The target was a YdbC family protein from Bacillus, or possibly one domain of it. Its site was a face of β-strands, bordered by helices and loops, which a 65-residue minibinder engaged with a short strand, a loop and helices. All structures and binding effects below were computed, and would need experiments to confirm them.

Target sequence: MLKLIRCKSAEQKLQAFSEAQAKWAPLQNVSGFIRQWGGWMETEDGPEAVVLALWKSKHDYLNFMAEHHDEIYERTHQKGTFESINITLFEDPAEISETLQNNTPAPVPGR

Starting binder: MRRITLFRSAFGEDDDEYTAYPLIAYVLYLADGEELDEEDREAVREFFAENPELKRIIERAIRNR

Predicted structure:
């Protein structure tokens, strides 16, 4: 399962948003999490954060949302660091191979 | 498509913009129809030459929506 997150942040809050993304390190220990990539994209309206997360299955993602998400989110102090958020989920019916899973920690997602 | 600067993660080092940029650019191309210029197309080809399984996963997930 692939999750695409796009966030707009006010210019004065970009640093706080970036610092919050670094606090998603516990995501590495969640069952079914594979990797995440993220960065700032320059747009006509200023920088937009783009985050891409890869999960083994929808089930693993939904379990994470039910069991772990809110606790991690609160600790990041991410609330109020963005003005808008757009989330798109792309479901793959086949479970993703562990050969893509890396023992090296992946970049931490923003929410 | 503009350049993308990666977030610093708590556990990882920042990737250079070419490592993450082609992946994000391709996902936006498939999902939203964002244009890829010639430089972007070449970068996408090079990135996925090293990551062919990831390319198939992304294409299957987005195109089968």
């Amino acid at each position: 399962m692939l999750k695409l997150i796009r966030c707009k942040s006010a210019e004065q809050k970009l640093q706080a948003f970036s610092e919050a993304q670094a606090k998603w390190a516990p995501l590495q220990n969640v069952s079914g999490f594979i990797r995440q990539w993220g960065g700032w994209m320059e747009t006509e309206d200023g920088p937009e954060a783009v985050v891409l997360a890869l999960w083994k299955s929808k089930h693993d993602y939904l379990n994470f949302m039910a069991e772990h998400h809110d606790e991690i989110y609160e600790r990041t102090h991410q609330k109020g660091t963005f003005e808008s958020i757009n989330i798109t989920l792309f479901e793959d019916p086949a479970e993703i191979s562990e050969t893509l899973q890396n023992n090296t920690p992946a970049p931490v997602p923003g929410r | 498509m503009r350049r993308i600067t990666l977030f610093r993660s708590a556990f990882g080092e920042d990737d250079d913009e070419y490592t993450a940029y082609p992946l994000i650019a391709y996902v936006l191309y498939l999902a939203d129809g964002e244009e890829l210029d010639e430089e972007d197309r070449e970068a996408v080809r090079e990135f996925f030459a090293e990551n062919p399984e990831l390319k198939r996963i992304i294409e299957r997930a987005i195109r089968n929506r």

At the start, the binder's strand paired with the target through backbone hydrogen bonds from T5 to target W40 and from F7 to target G38, while the F7 ring lay among target F17, Q21, A49 and V51. The binder's first helix covered hydrophobic strand residues, including target W37 and L52, and its third helix reached target F90, I96 and L100. Binder D32 and R60 formed salt bridges with target R6 and D92, respectively. Each round mutated the incumbent, the best design so far.

Round 1 evaluated V27R+L54M+I58E+R60K, which was predicted to bind far more weakly than the incumbent. Binder V27 had rested against target L4 and L52, and binder L54 against target W37. The variant could not be placed reliably. Charges at position 27 and at position 58, beside target L2, plausibly suited these hydrophobic surroundings poorly, although no mutation was isolated.

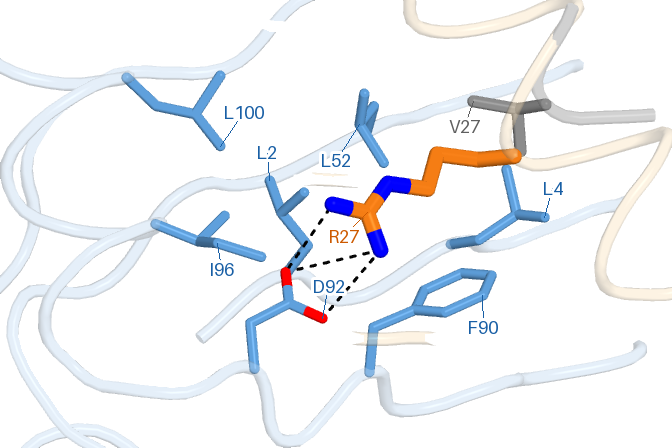
V27R near target L4 and L52, with the old side chain gray, the new one orange and target residues blue. Each close-up shows one of several predicted models, with close polar atoms joined by dashes; the discussion ignores those that don't recur across predictions.

In round 2, the M1I+L28F+R60H+R65E variant performed worse than the incumbent in the predictions. Its placement was also uncertain. A largely neutral histidine would be unlikely to keep the salt bridge to target D92, and a rigid ring might not fit where binder L28 had met target M41. Binder R65 had also lain against target F90, so several explanations were possible.

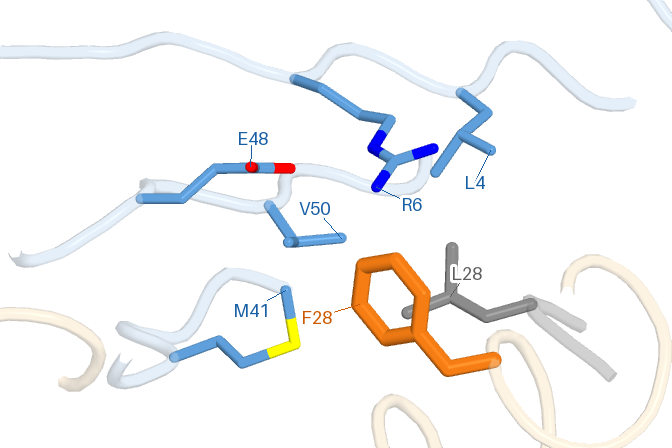
L28F near target R6, M41 and V50.

The modelled interface for R3K, in round 3, was likely equal to the incumbent's. Arginine had only grazed target W40, M41 and E42. Lysine kept the charge and made a backbone hydrogen bond with target E42, without evident benefit, and was not adopted.

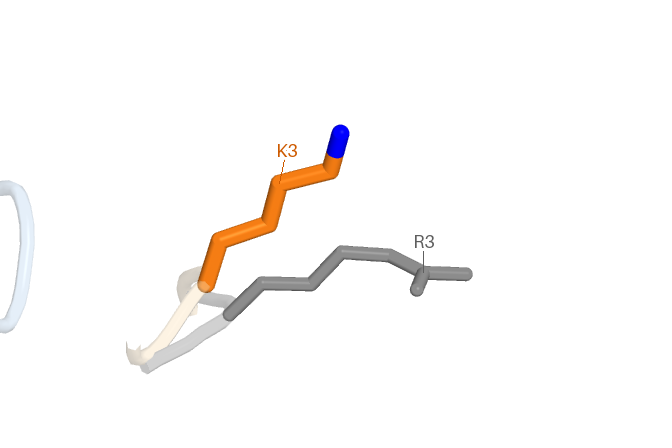
R3K, with no target residue close enough to be drawn.

If adopted, round 4's R2L+F7Y+I62R was expected merely to match the incumbent, and it was set aside. The binder shifted: tyrosine retained only target W40 from the former pocket of F7, and arginine at position 62 scarcely reached target F90. New hydrophobic contacts, from binder L2 to target M41, binder V27 to target F90 and binder L28 to target L4, may have compensated.

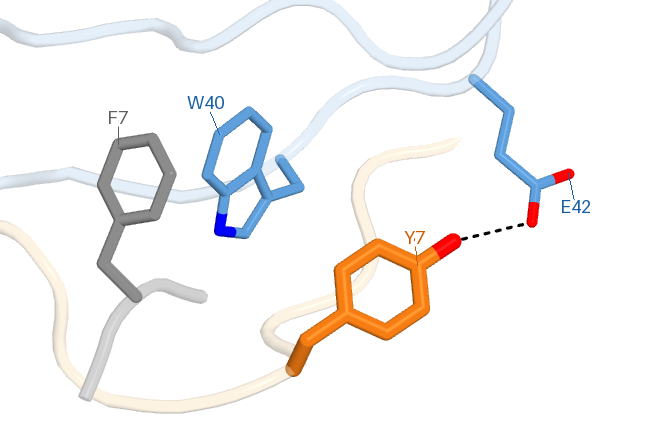
F7Y near target W40 and E42, with the old binder laid onto the new pose.

In round 5, L23V looked neither better nor worse than the incumbent in the model. The shorter side chain in the first helix kept target W37 but lost target L52, while binder I24 gained contact with W37. The exchange appeared even, and the starting design stayed.

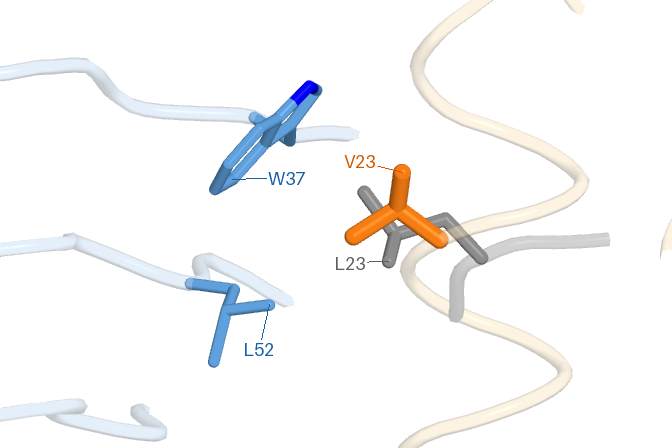
L23V near target W37 and L52.

The predicted effect on affinity of S9T+F11Q+I24L+A61L, in round 6, was beneficial. In the binder's loop, serine had made only glancing contacts, whereas T9 lay against target Q21, Q36 and W37 and hydrogen-bonded to both glutamines. Q11 gave up the phenylalanine's contact with target A25. Binder L24 moved from target V50 to G38 and L52, and binder L61 extended alanine's contact with target F90 to M1, E91 and D92. Better anchoring of the loop and fuller packing could both have contributed, and all four mutations were carried forward.

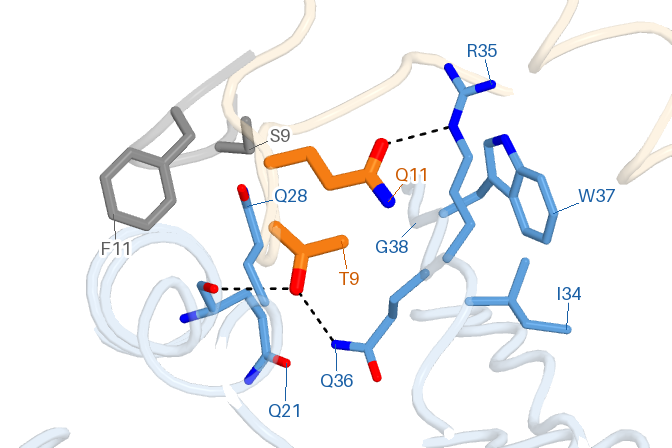
F11Q and S9T near target Q21, Q28, Q36 and W37.

Round 7 evaluated L23V on this new background, where it was predicted to bind more strongly than the incumbent. Valine again kept target W37 and lost L52, but now binder T9 and A10 gained hydrogen bonds to target Q36, and binder F7 reached target S18. Although the first helix lost some contacts, the smaller residue may have let the altered loop settle. L23V was retained.

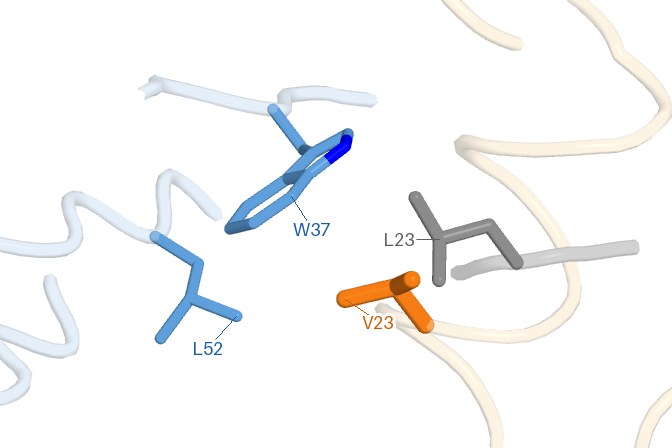
L23V near target W37 and L52.

In round 8, the I4F+T9S+L61A variant was computed to perform worse than the incumbent. The binder shifted, serine lost the threonine's hold on target Q36 and W37, and alanine kept only target L2 and F90 from the leucine's broad patch. Binder F4 touched target M41 but no longer G39. This was consistent with a role for T9 and L61, without separating them from I4F.

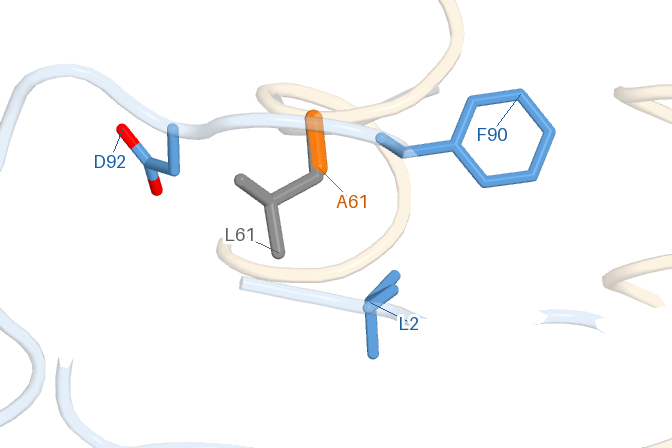
L61A near target L2, F90 and D92, with the old binder laid onto the new pose.

The modelled interface for E35R+L54A+E59D, in round 9, was likely far worse than the incumbent's. Binder positions 35 and 59 had no steady target contact before or after, and position 54 made only slight ones. The loop lost hydrogen bonds to target Q36, but the contacts did not explain so large a decline. Removing leucine may have loosened the binder's own core.

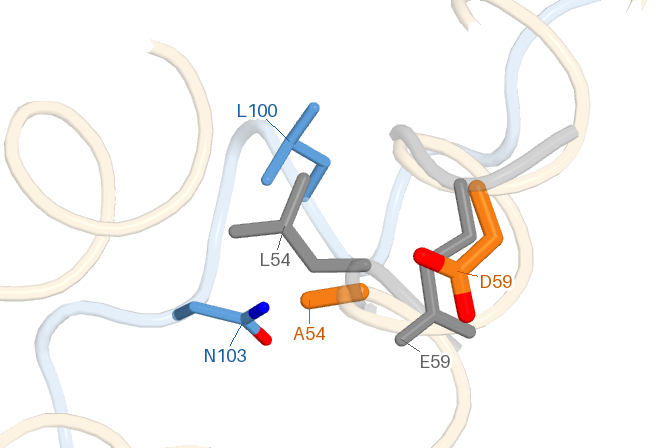
L54A and E59D with target L100 and N103, the old binder laid onto the new pose.

If round 10's T9F+V23R+I62L+R63I went ahead, the incumbent was expected to remain by far the better binder. No dependable binding arrangement emerged. Phenylalanine lacked the hydroxyl with which T9 could bond to target Q36, and arginine put a long, charged chain where V23 had met target W37. Either was a plausible cause, though binder I62, against target L2 and F90, changed too.

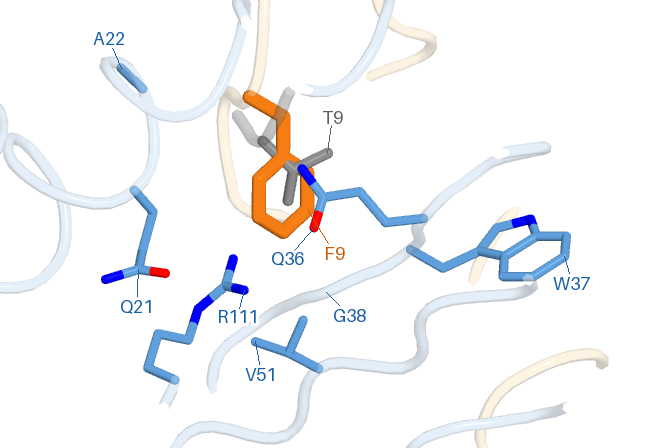
T9F near target Q21, Q36 and W37.

In round 11, F7N+A10T+D15E looked like a far worse binder than the incumbent in the model. In a shifted complex, asparagine kept only target W40 from the pocket of F7 and lost the backbone bond to target G38. Binder A10 had nestled among target W24, L27, F33 and Q36, a recess that threonine left, and position 15 lost its slight contact with Q36. Since round 4 had tolerated leaving the F7 pocket, the simultaneous loss of the loop's other anchors may have mattered.

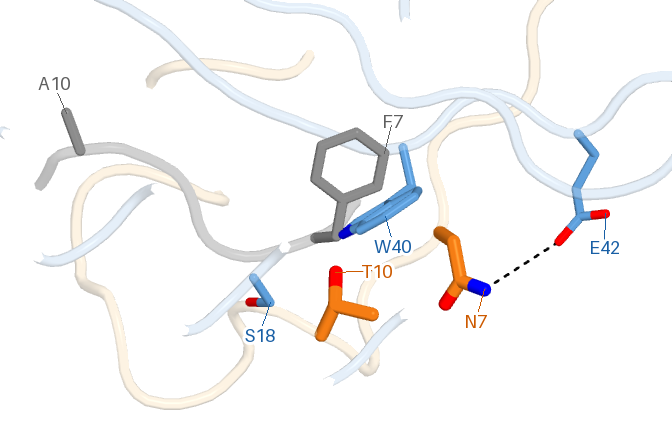
F7N and A10T with target S18, W40 and E42, the old binder laid onto the new pose.

The predicted effect on affinity of R8K+A10L+L24I, in round 12, was detrimental. The binder shifted again, and leucine at position 10 only brushed target A22. Position 8 lost its backbone bond to that residue, and binder T9 left target Q36 and W37. Binder I24 traded target W37 for V50 and L52. As with threonine, the recess seemed too small for a residue larger than alanine.

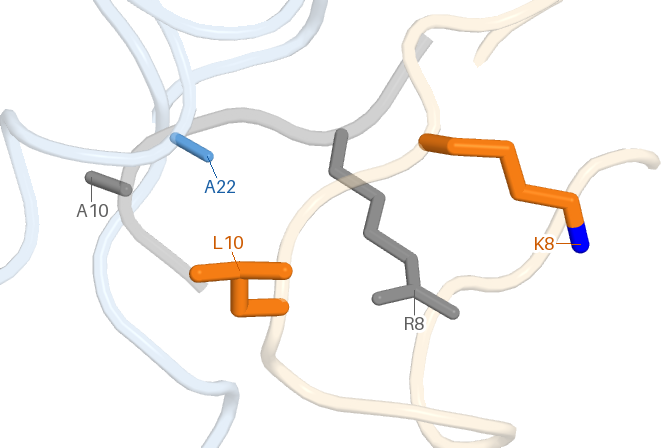
A10L and R8K near target A22, with the old binder laid onto the new pose.

Round 13 evaluated L24F, which was predicted to bind more weakly than the incumbent. The ring kept target W37 and G38 and added V50 and L52, yet binder A10 lost its hold on target Q36 and binder L61 lost target L2. Extra bulk beneath the helix apparently cost more elsewhere than it gained locally.

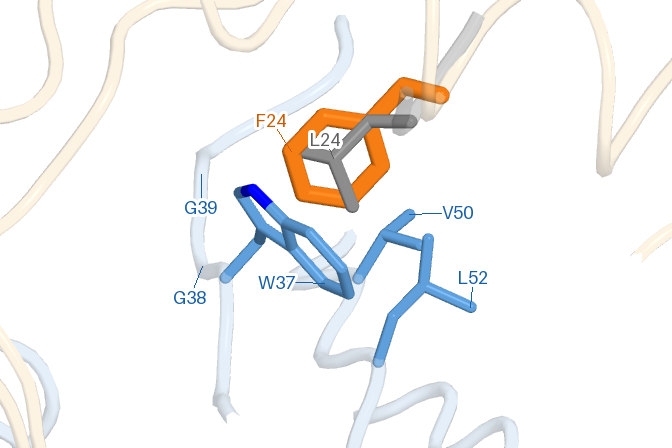
L24F near target W37, G38, V50 and L52.

In round 14, the L6I variant performed better than the incumbent in the predictions and replaced it. Both residues only skimmed target G38 and G39. Binder T9 exchanged its bond to the backbone of target Q36 for bonds to that residue's side chain and the backbone of target Q21, while binder A10 lost Q36. These contacts did not clearly explain the gain, though β-branched isoleucine may have favored the strand conformation.

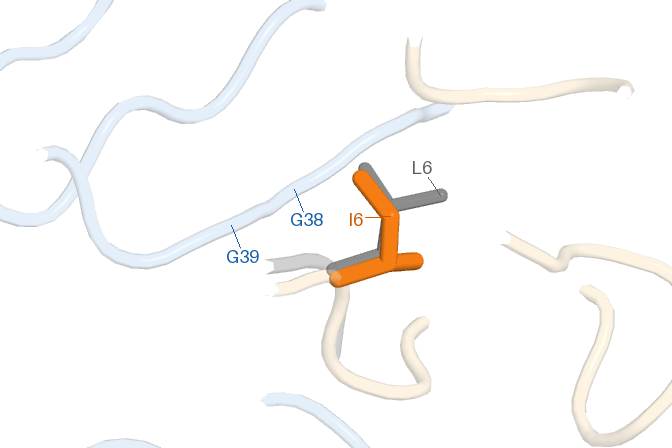
L6I near target G38 and G39.

The modelled interface for R3K+P22L+D32E, in round 15, was likely better than the incumbent's. The longer glutamate kept the salt bridge to target R6 and also lay against it. Leucine, replacing proline in the first helix, lightly touched target V108, which binder Y18 now contacted too. Position 3 lost its backbone bond to target E42, and binder T9 returned to the backbone of target Q36. R3K alone had been neutral earlier, which pointed tentatively to the other mutations. All three were kept.

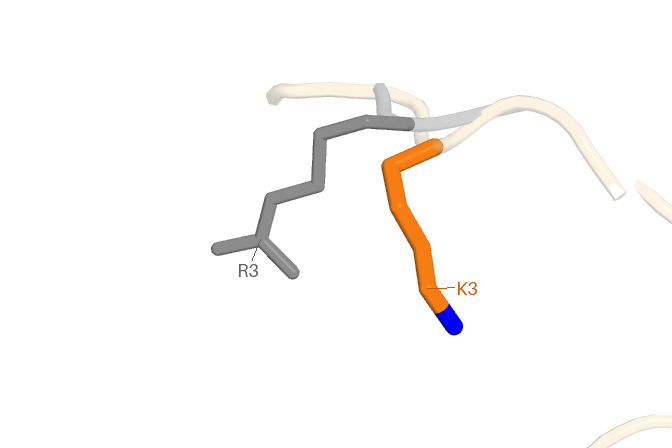
R3K, with no target residue near enough to be shown.

If adopted, round 16's R2T+R8K+N64S was expected only to match the incumbent, which stayed. Binder positions 2, 4 and 28 lost contact with target M41 at no apparent cost, and position 64 remained peripheral. Lysine preserved the backbone bond to target A22, suggesting that R8K alone had not caused the decline in round 12.

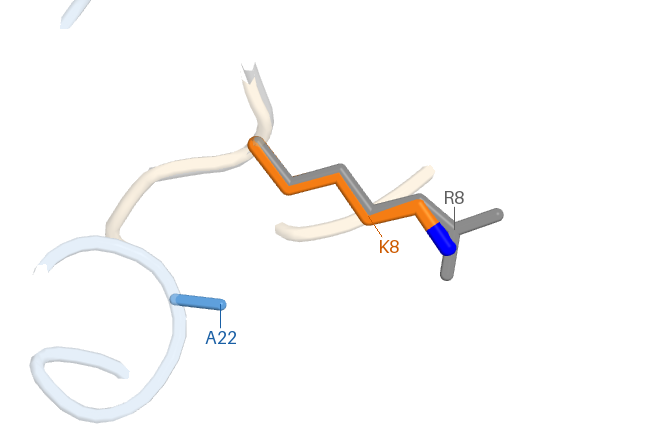
R8K near target A22.

In round 17, N64S looked neither better nor worse than the incumbent in the model and was not kept. Near the binder's C-terminus, it merely exchanged a glancing contact with target D92 for one with target E91.

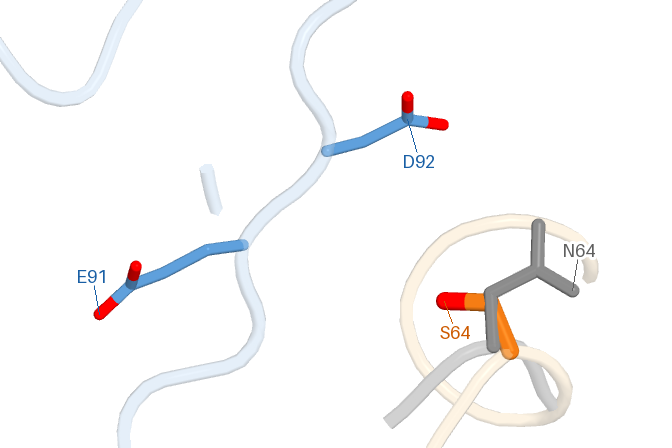
N64S near target E91 and D92.

The best design was therefore that of round 15, carrying R3K+L6I+S9T+F11Q+P22L+L23V+I24L+D32E+A61L. It was predicted to bind far better than the start, with a confidently modelled interface.

Final binder: MRKITIFRTAQGEDDDEYTAYLVLAYVLYLAEGEELDEEDREAVREFFAENPELKRIIERLIRNR

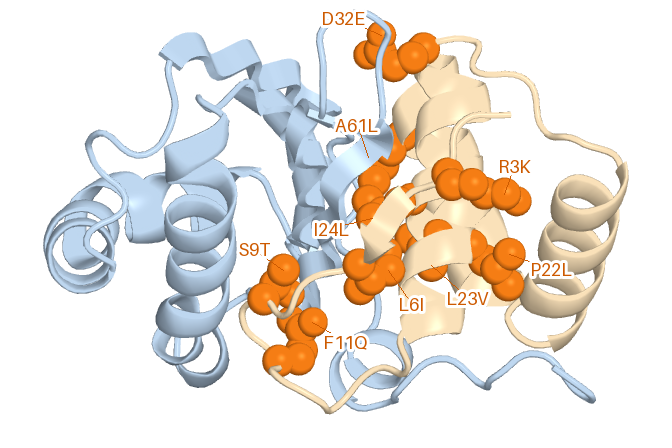
The final complex, with the target pale blue, the binder pale orange and side chains that differ from the start as orange spheres.

Overall, the predictions favored a binder that paired its backbone with target G38 and W40, with β-branched isoleucine at position 6. The best design's loop placed an aromatic ring at 7 over target G38 and V51, a small hydroxyl-bearing residue at 9 beside target Q36, and alanine at 10 among target W24, L27 and F33. Moderate aliphatic side chains at binder positions 23, 24, 27 and 28 suited the hydrophobic face around target W37, V50 and L52, as did those at 54, 57, 61 and 62 around target F90, I96 and L100. At the edges, an acid at 32 and arginine at 60 complemented target R6 and D92. The predictions disfavored an aromatic ring at 24. Less certainly, because these came in combinations, they also disfavored bulk at 9 or 10, charge at 23 or 27, a small polar residue at 7, and shortening leucine 54 or 61 to alanine.